# Reading a nanobody interface on pyrroline-5-carboxylate reductase

The target is pyrroline-5-carboxylate reductase from Bacillota, an enzyme of proline biosynthesis.

Target sequence: MAGRILFIGAGAMGGAILRGAVANRLVEPQAVYVLVKTEASAAAWREELNVNAGTELPDIKEISTVVWAVKPQVLPEVLPKLKNLSAGTICLSVAAGITLARLEKAIPQAIWYRAMPNTPVAVGAGLTALTAGTKGNETVTAKLSALFNAIGEAVVCSEVDLERLTAISGSGPGYAFVIMDTLADAGVRLGLTRKVAIKAAAYTLFGAGKMALDTETHPAVLRDQVTSPGGTTIAGIAKMEKEGLRSALQEGVIACYERSLELGKH

Starting nanobody: QVQLQESGGGLVQAGGSLRLSCTTSGFTEIIGYISWFRQAPGEEREFVGRIWKKTGFTRYADSVKGRFTISRDNAKNTFYLQMNSLKTEDTAVYYCAAYGPGFRSSYWGQGTQVTVSS

Residues are numbered sequentially along each chain, without an antibody numbering scheme.

The site on the target is largely helical. One stretch supplies R19, G20, A23, N24 and R25, while another, V121 to A125, offers small nonpolar residues. The target also presents N149 to E153, ending in a negative charge, and a helix bearing Y203, F206 and K210.

All structures and effects described here come from a prediction model, and real binding may differ. Each variant is compared with the current lead, which at first is the starting nanobody.

## 1. G56Y and R59G

Together, G56Y and R59G in CDR2 give a large predicted loss in binding. Binder R59 forms a salt bridge with target E153, which glycine cannot do, and binder G56 only grazes target K210. The variant cannot be placed reliably on the target, so the missing charge and the added bulk both remain suspects.

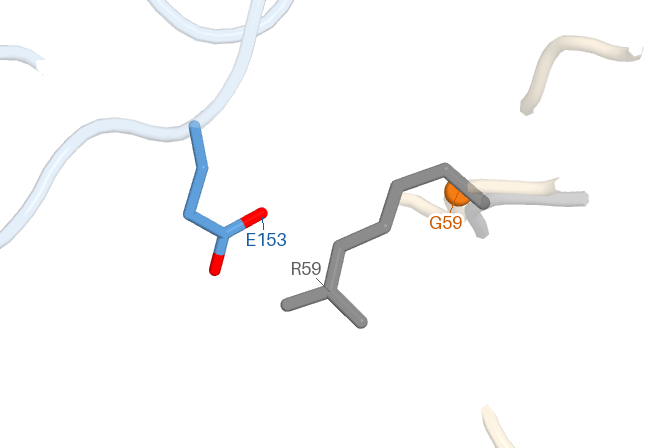
R59G beside target E153, with the old side chain in gray, the new one in orange and target residues in blue. Dashes in these pictures mark polar contacts in a single prediction; the description keeps to bonds found in a majority of the models.

## 2. Y99T and F103V

The CDR3 mutations Y99T and F103V are expected to reduce affinity sharply. In the current lead, Y99 lies against target A23 and hydrogen bonds to N24, while F103 nestles among target R19, G20, A23, A122, G124 and I151. No trustworthy binding arrangement emerges for the variant. Short, branched side chains probably cannot span the surface these two rings cover.

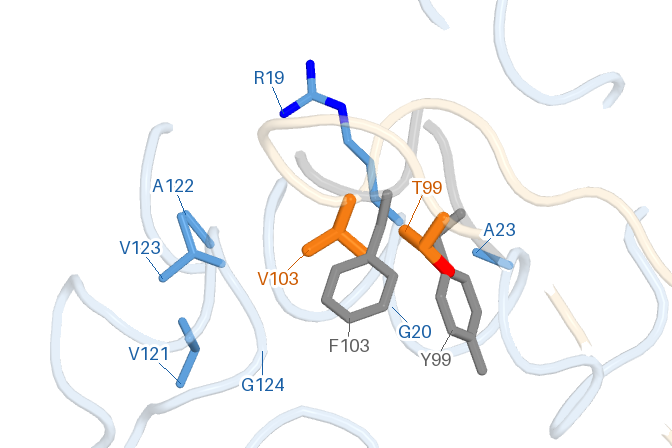
F103V and Y99T with target R19, G20, A23 and V121 to G124.

## 3. W52L

W52L in CDR2 is predicted to be deleterious. The tryptophan rests on target G124 and A125, whereas leucine finds no lasting contact. Such small target residues leave the backbone accessible, and a broad, flat ring likely suits that surface better than a shorter aliphatic group.

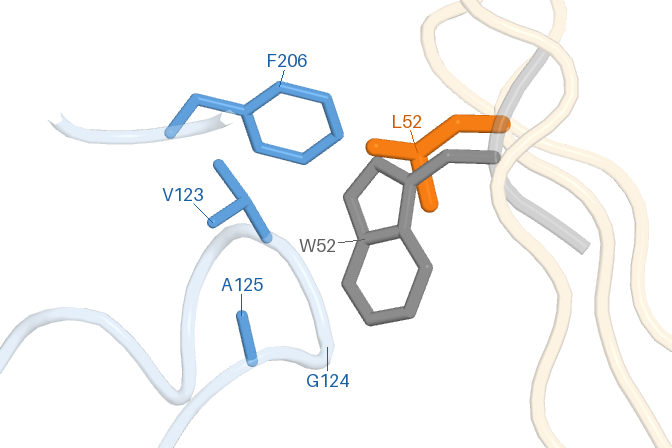
W52L with target V123, G124, A125 and F206.

## 4. F57D and T58H

With F57D and T58H in CDR2, predicted binding is reduced. Binder F57 sits against target F206, K210 and L213, and T58 just brushes K210. Neither replacement keeps a consistent contact, even though aspartate could in principle pair with lysine. Lost hydrophobic packing is a plausible cause, but the two mutations are not tested separately.

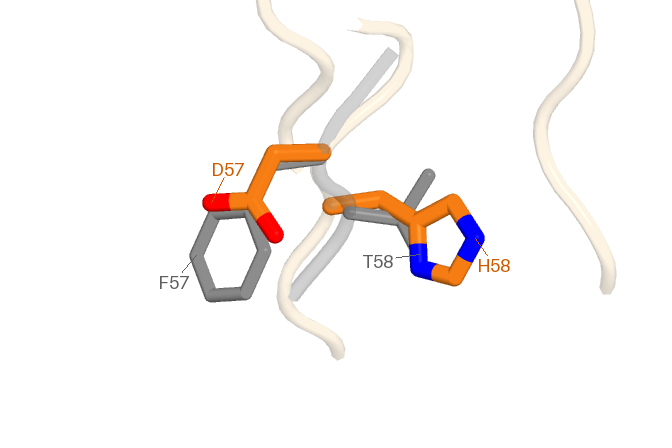
F57D and T58H, with the old binder superimposed on the new pose and no target residue near enough to draw.

## 5. F103Y

F103Y leaves predicted binding essentially unchanged. Tyrosine meets the same target residues as phenylalanine, including G20, A122 and I151. The ring appears to do the work at this CDR3 position, with the hydroxyl merely tolerated. The starting nanobody remains the current lead.

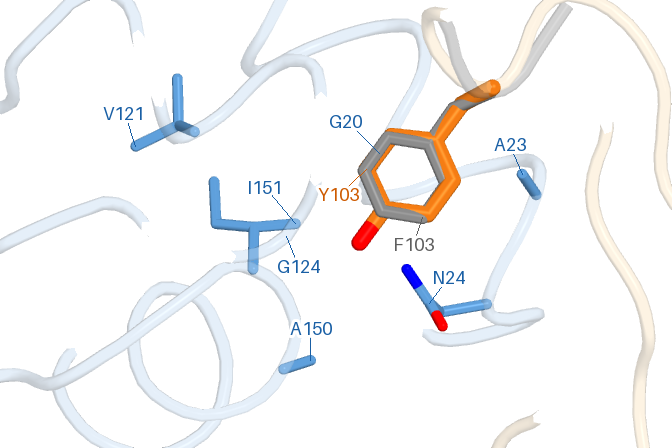
F103Y among target G20, A23, N24, V121, G124, A150 and I151.

## 6. T55V and G102Y

Combining T55V in CDR2 with G102Y in CDR3 is expected to enhance affinity. Valine keeps threonine's contacts with target Y203 and F206, but presents those rings with a methyl in place of a hydroxyl. Binder G102 only skims target R19 and A122, whereas Y102 settles against A122 and V123. Binder E44 also gains contact with target M1.

Either mutation could help by improving nonpolar packing. Both are carried forward in the new lead.

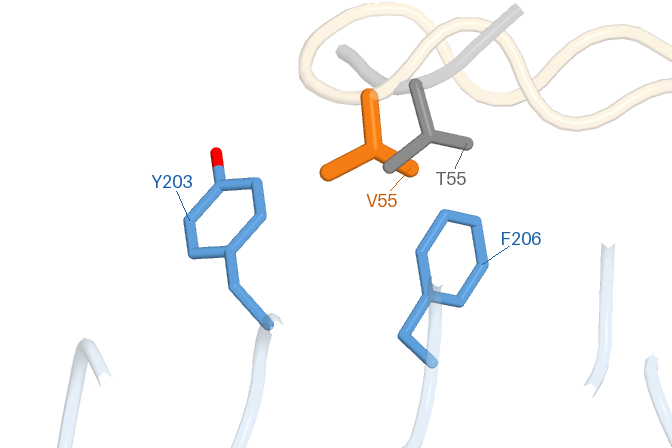
T55V beside target Y203 and F206.

## 7. F57I

The F57I variant is expected to be a weaker binder. Isoleucine still touches target F206 and K210, although elsewhere binder R50 loses a hydrogen bond to target N24. The local contacts do not explain the decline, but a flat ring may fit this helix better than a branched side chain.

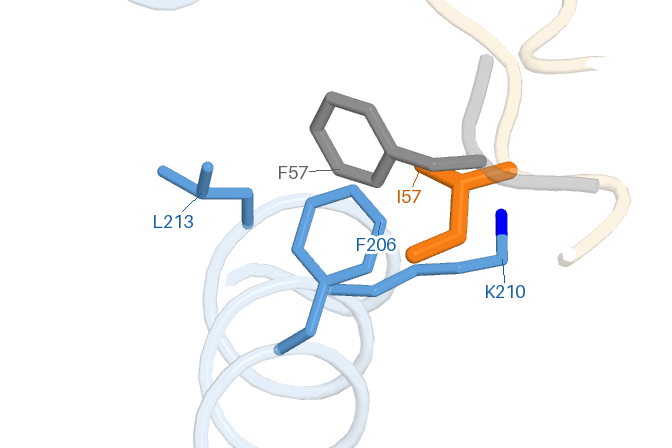
F57I with target F206, K210 and L213.

## 8. V55T and F103G

Predicted binding falls steeply with V55T and F103G. The restored threonine still meets target Y203 and F206. Glycine at binder position 103, however, keeps only faint contact with target A23 and A122, and neighboring Y102 loses its packing against A122. Removing the ring is the likelier main cause, though the reversion at 55 may contribute.

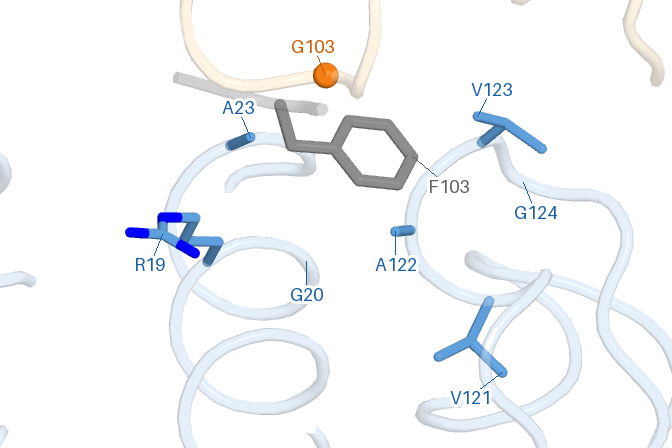
F103G with target R19, G20, A23 and V121 to G124.

## 9. Y102Q

Y102Q is predicted to be neutral. Glutamine stays against target A122 but gives up tyrosine's contact with V123, suggesting that this position does not need an aromatic ring. The current lead keeps Y102.

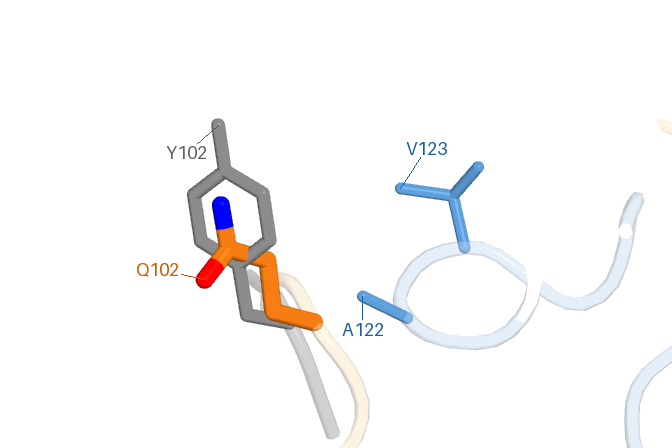
Y102Q beside target A122 and V123.

## 10. Y33M

Y33M in CDR1 brings a predicted gain in affinity. Both the current lead's tyrosine and the new methionine lean on target V123, so the contacts alone do not account for it. A flexible, nonpolar chain may adapt to the valine more easily than a rigid ring. This variant becomes the current lead, carrying M33, V55 and Y102.

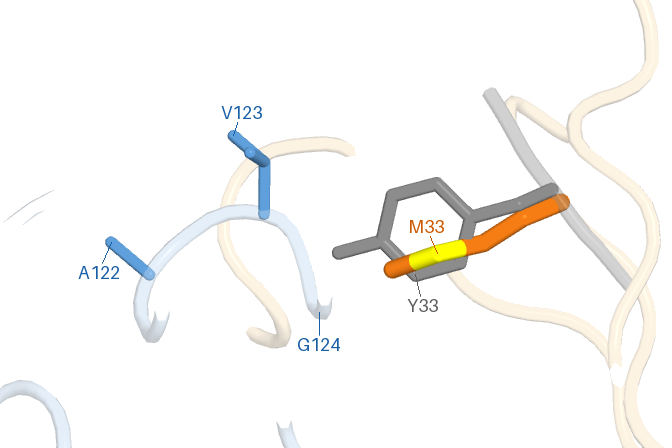
Y33M with target A122, V123 and G124.

## 11. G32A

G32A in CDR1 has little effect on predicted binding. Neither glycine nor alanine engages the target consistently, so the added methyl seems to have nothing to grip. Binder S106 loses its hydrogen bond to the backbone of target A23 at no evident cost. The mutation is not kept.

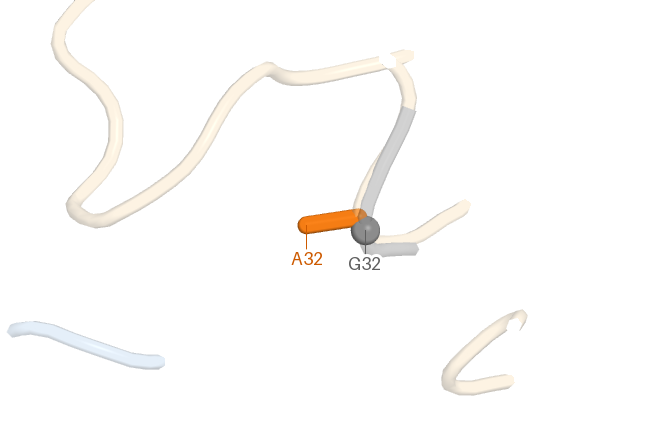
G32A, with no target residue close enough to show.

## 12. R50T and R59S

The CDR2 pair R50T and R59S is predicted to be strongly deleterious. In the current lead, R50 hydrogen bonds to target N24 and the backbone of A150. Binder R59 bonds to the backbone of target N149 and G152 and forms the salt bridge with E153.

Threonine and serine hold none of these contacts, presumably because they lack arginine's reach and charge. New contacts from binder E44, G56 and F57 to target A2, K210 and L213, respectively, do not make up the difference.

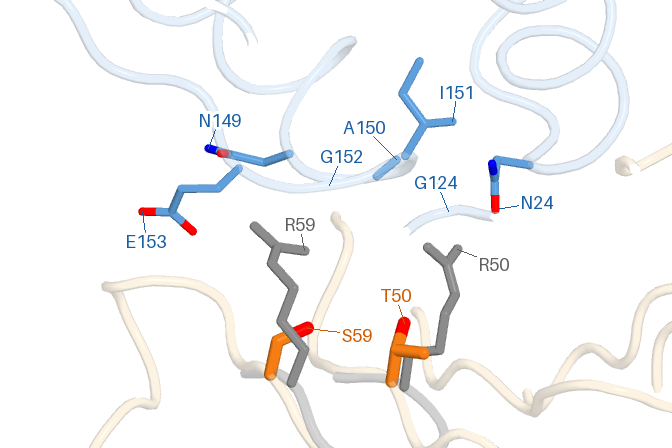
R59S and R50T with target N24, G124 and N149 to E153.

## 13. F103Y

Made this time in the lead carrying M33, V55 and Y102, F103Y is again expected to leave affinity about the same. The ring keeps its packing and the tyrosine adds a hydrogen bond to target N24, while binder S106 loses its bond to the backbone of target A23. These changes may offset each other, or the new bond may simply replace one to water. F103 stays.

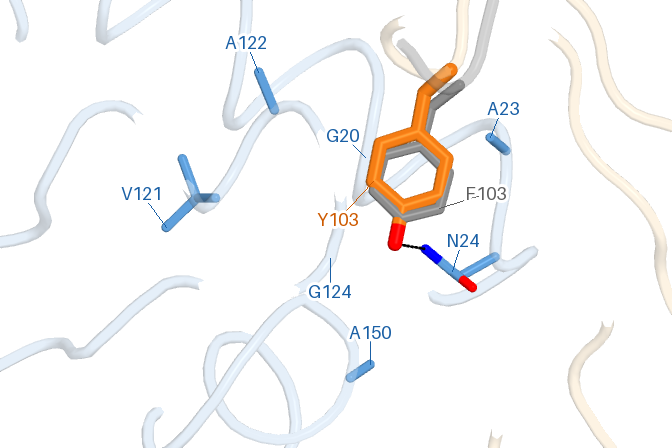
F103Y among target G20, A23, N24, V121, A122, G124 and A150.

## 14. R50Y

R50Y is expected to make a much weaker binder. The arginine's hydrogen bonds to target N24 and A150 disappear, and the nanobody shifts, with tyrosine lying against target A142 and S145. Binder M33 and W52 lose their respective packing and hydrogen bond to target V123, and binder E44 loses its bond to target M1. This single mutation suggests that R50 helps hold the wider interface in register.

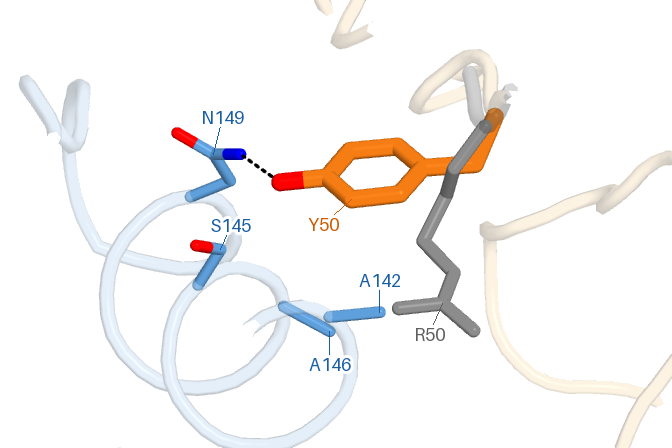
R50Y with target A142, S145, A146 and N149, with the old binder overlaid on the new pose.

## 15. T58E and R104K

No clear change in predicted binding follows from T58E in CDR2 and R104K in CDR3. Glutamate, like threonine, hardly reaches target K210. Lysine stays against the similarly charged target R19 but lacks arginine's salt bridge to target E48. That bridge may be worth little, unless the two mutations compensate for each other. Neither is carried forward.

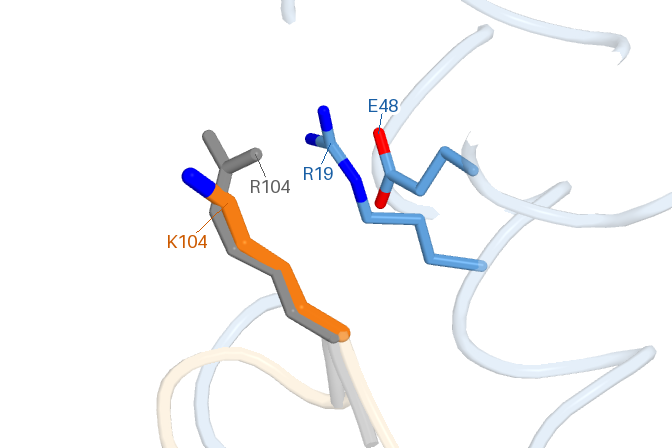
R104K with target R19 and E48.

## 16. Y102R

Predicted binding holds roughly steady with Y102R. Arginine trades tyrosine's packing against target A122 and V123 for glancing contact with R19 and A122. As with glutamine, the result suggests that close packing here is dispensable. The current lead stays as it is.

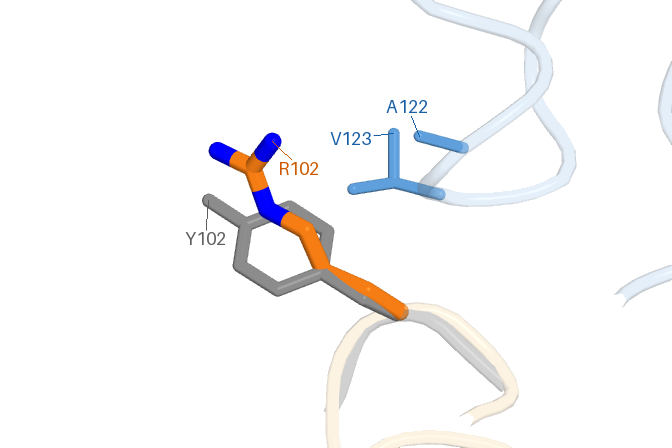
Y102R beside target A122 and V123.

## 17. W52L and Y102G

W52L with Y102G produces a large predicted loss. In the current lead, W52 covers target G124 and A125 and hydrogen bonds to the backbone of V123. Leucine has no side-chain donor and scarcely reaches V123, while glycine at binder position 102 only skims target R19 and A122. Elsewhere, binder F57 gains contact with target L213, and binder E44 loses its bond to target M1.

The drop exceeds that of W52L alone, hinting that glycine at 102 has its own cost, perhaps through loop flexibility. The two variants come from different leads, however, so the comparison is loose.

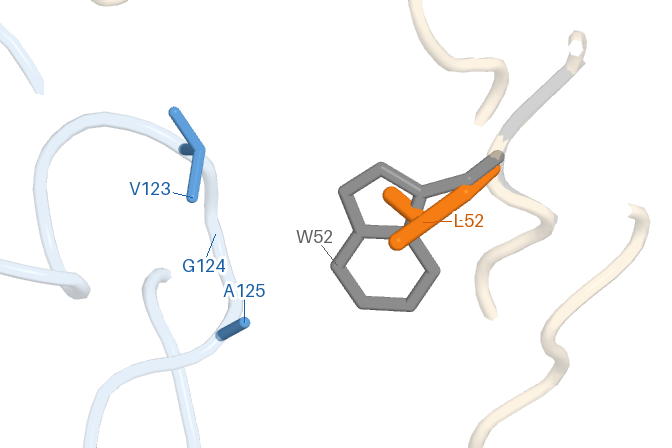
W52L with target V123, G124 and A125.

## The final design and what the target wants

The best design overall is variant 10, which carries Y33M, T55V and G102Y. It is expected to be a much stronger binder than the starting nanobody, and its interface is modelled with confidence.

Final sequence: QVQLQESGGGLVQAGGSLRLSCTTSGFTEIIGMISWFRQAPGEEREFVGRIWKKVGFTRYADSVKGRFTISRDNAKNTFYLQMNSLKTEDTAVYYCAAYGPYFRSSYWGQGTQVTVSS

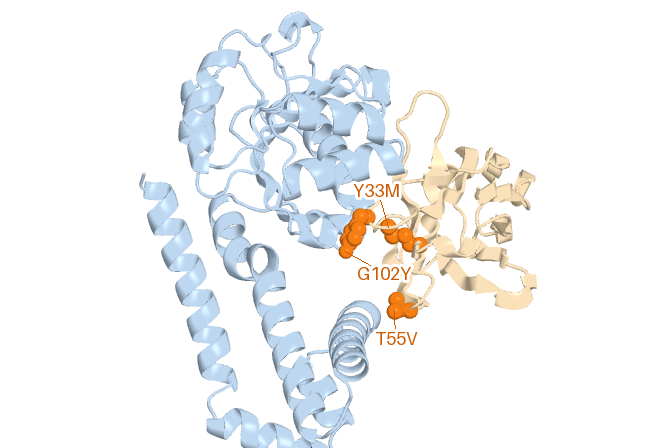
The final complex, with the target in pale blue, the binder in pale orange and side chains that differ from the start as orange spheres.

The predictions favor a binder that lays aromatic rings on the target's nonpolar surfaces. Binder position 103 takes phenylalanine or tyrosine against target G20, A23, A122 and I151. Tryptophan is preferred at 52, over target G124 and A125, and phenylalanine at 57, beside target F206 and K210. Leucine at 52 and isoleucine at 57 both fall short, so hydrophobicity alone seems insufficient. Binder Y99 also looks worth keeping, though it is never changed alone.

On the polar side, the predictions favor arginines at binder positions 50 and 59, reaching target N24, E153 and the backbone of N149, A150 and G152. The evidence is most direct for R50, since R59 changes only in pairs.

Around this core, they favor methionine at binder position 33 and the combination of V55 and Y102, with glutamine or arginine serving about as well at 102. Positions 32, 58 and 104 tolerate the substitutions tried. The changes to avoid, on these predictions, are shrinking the core aromatic side chains and replacing the two CDR2 arginines.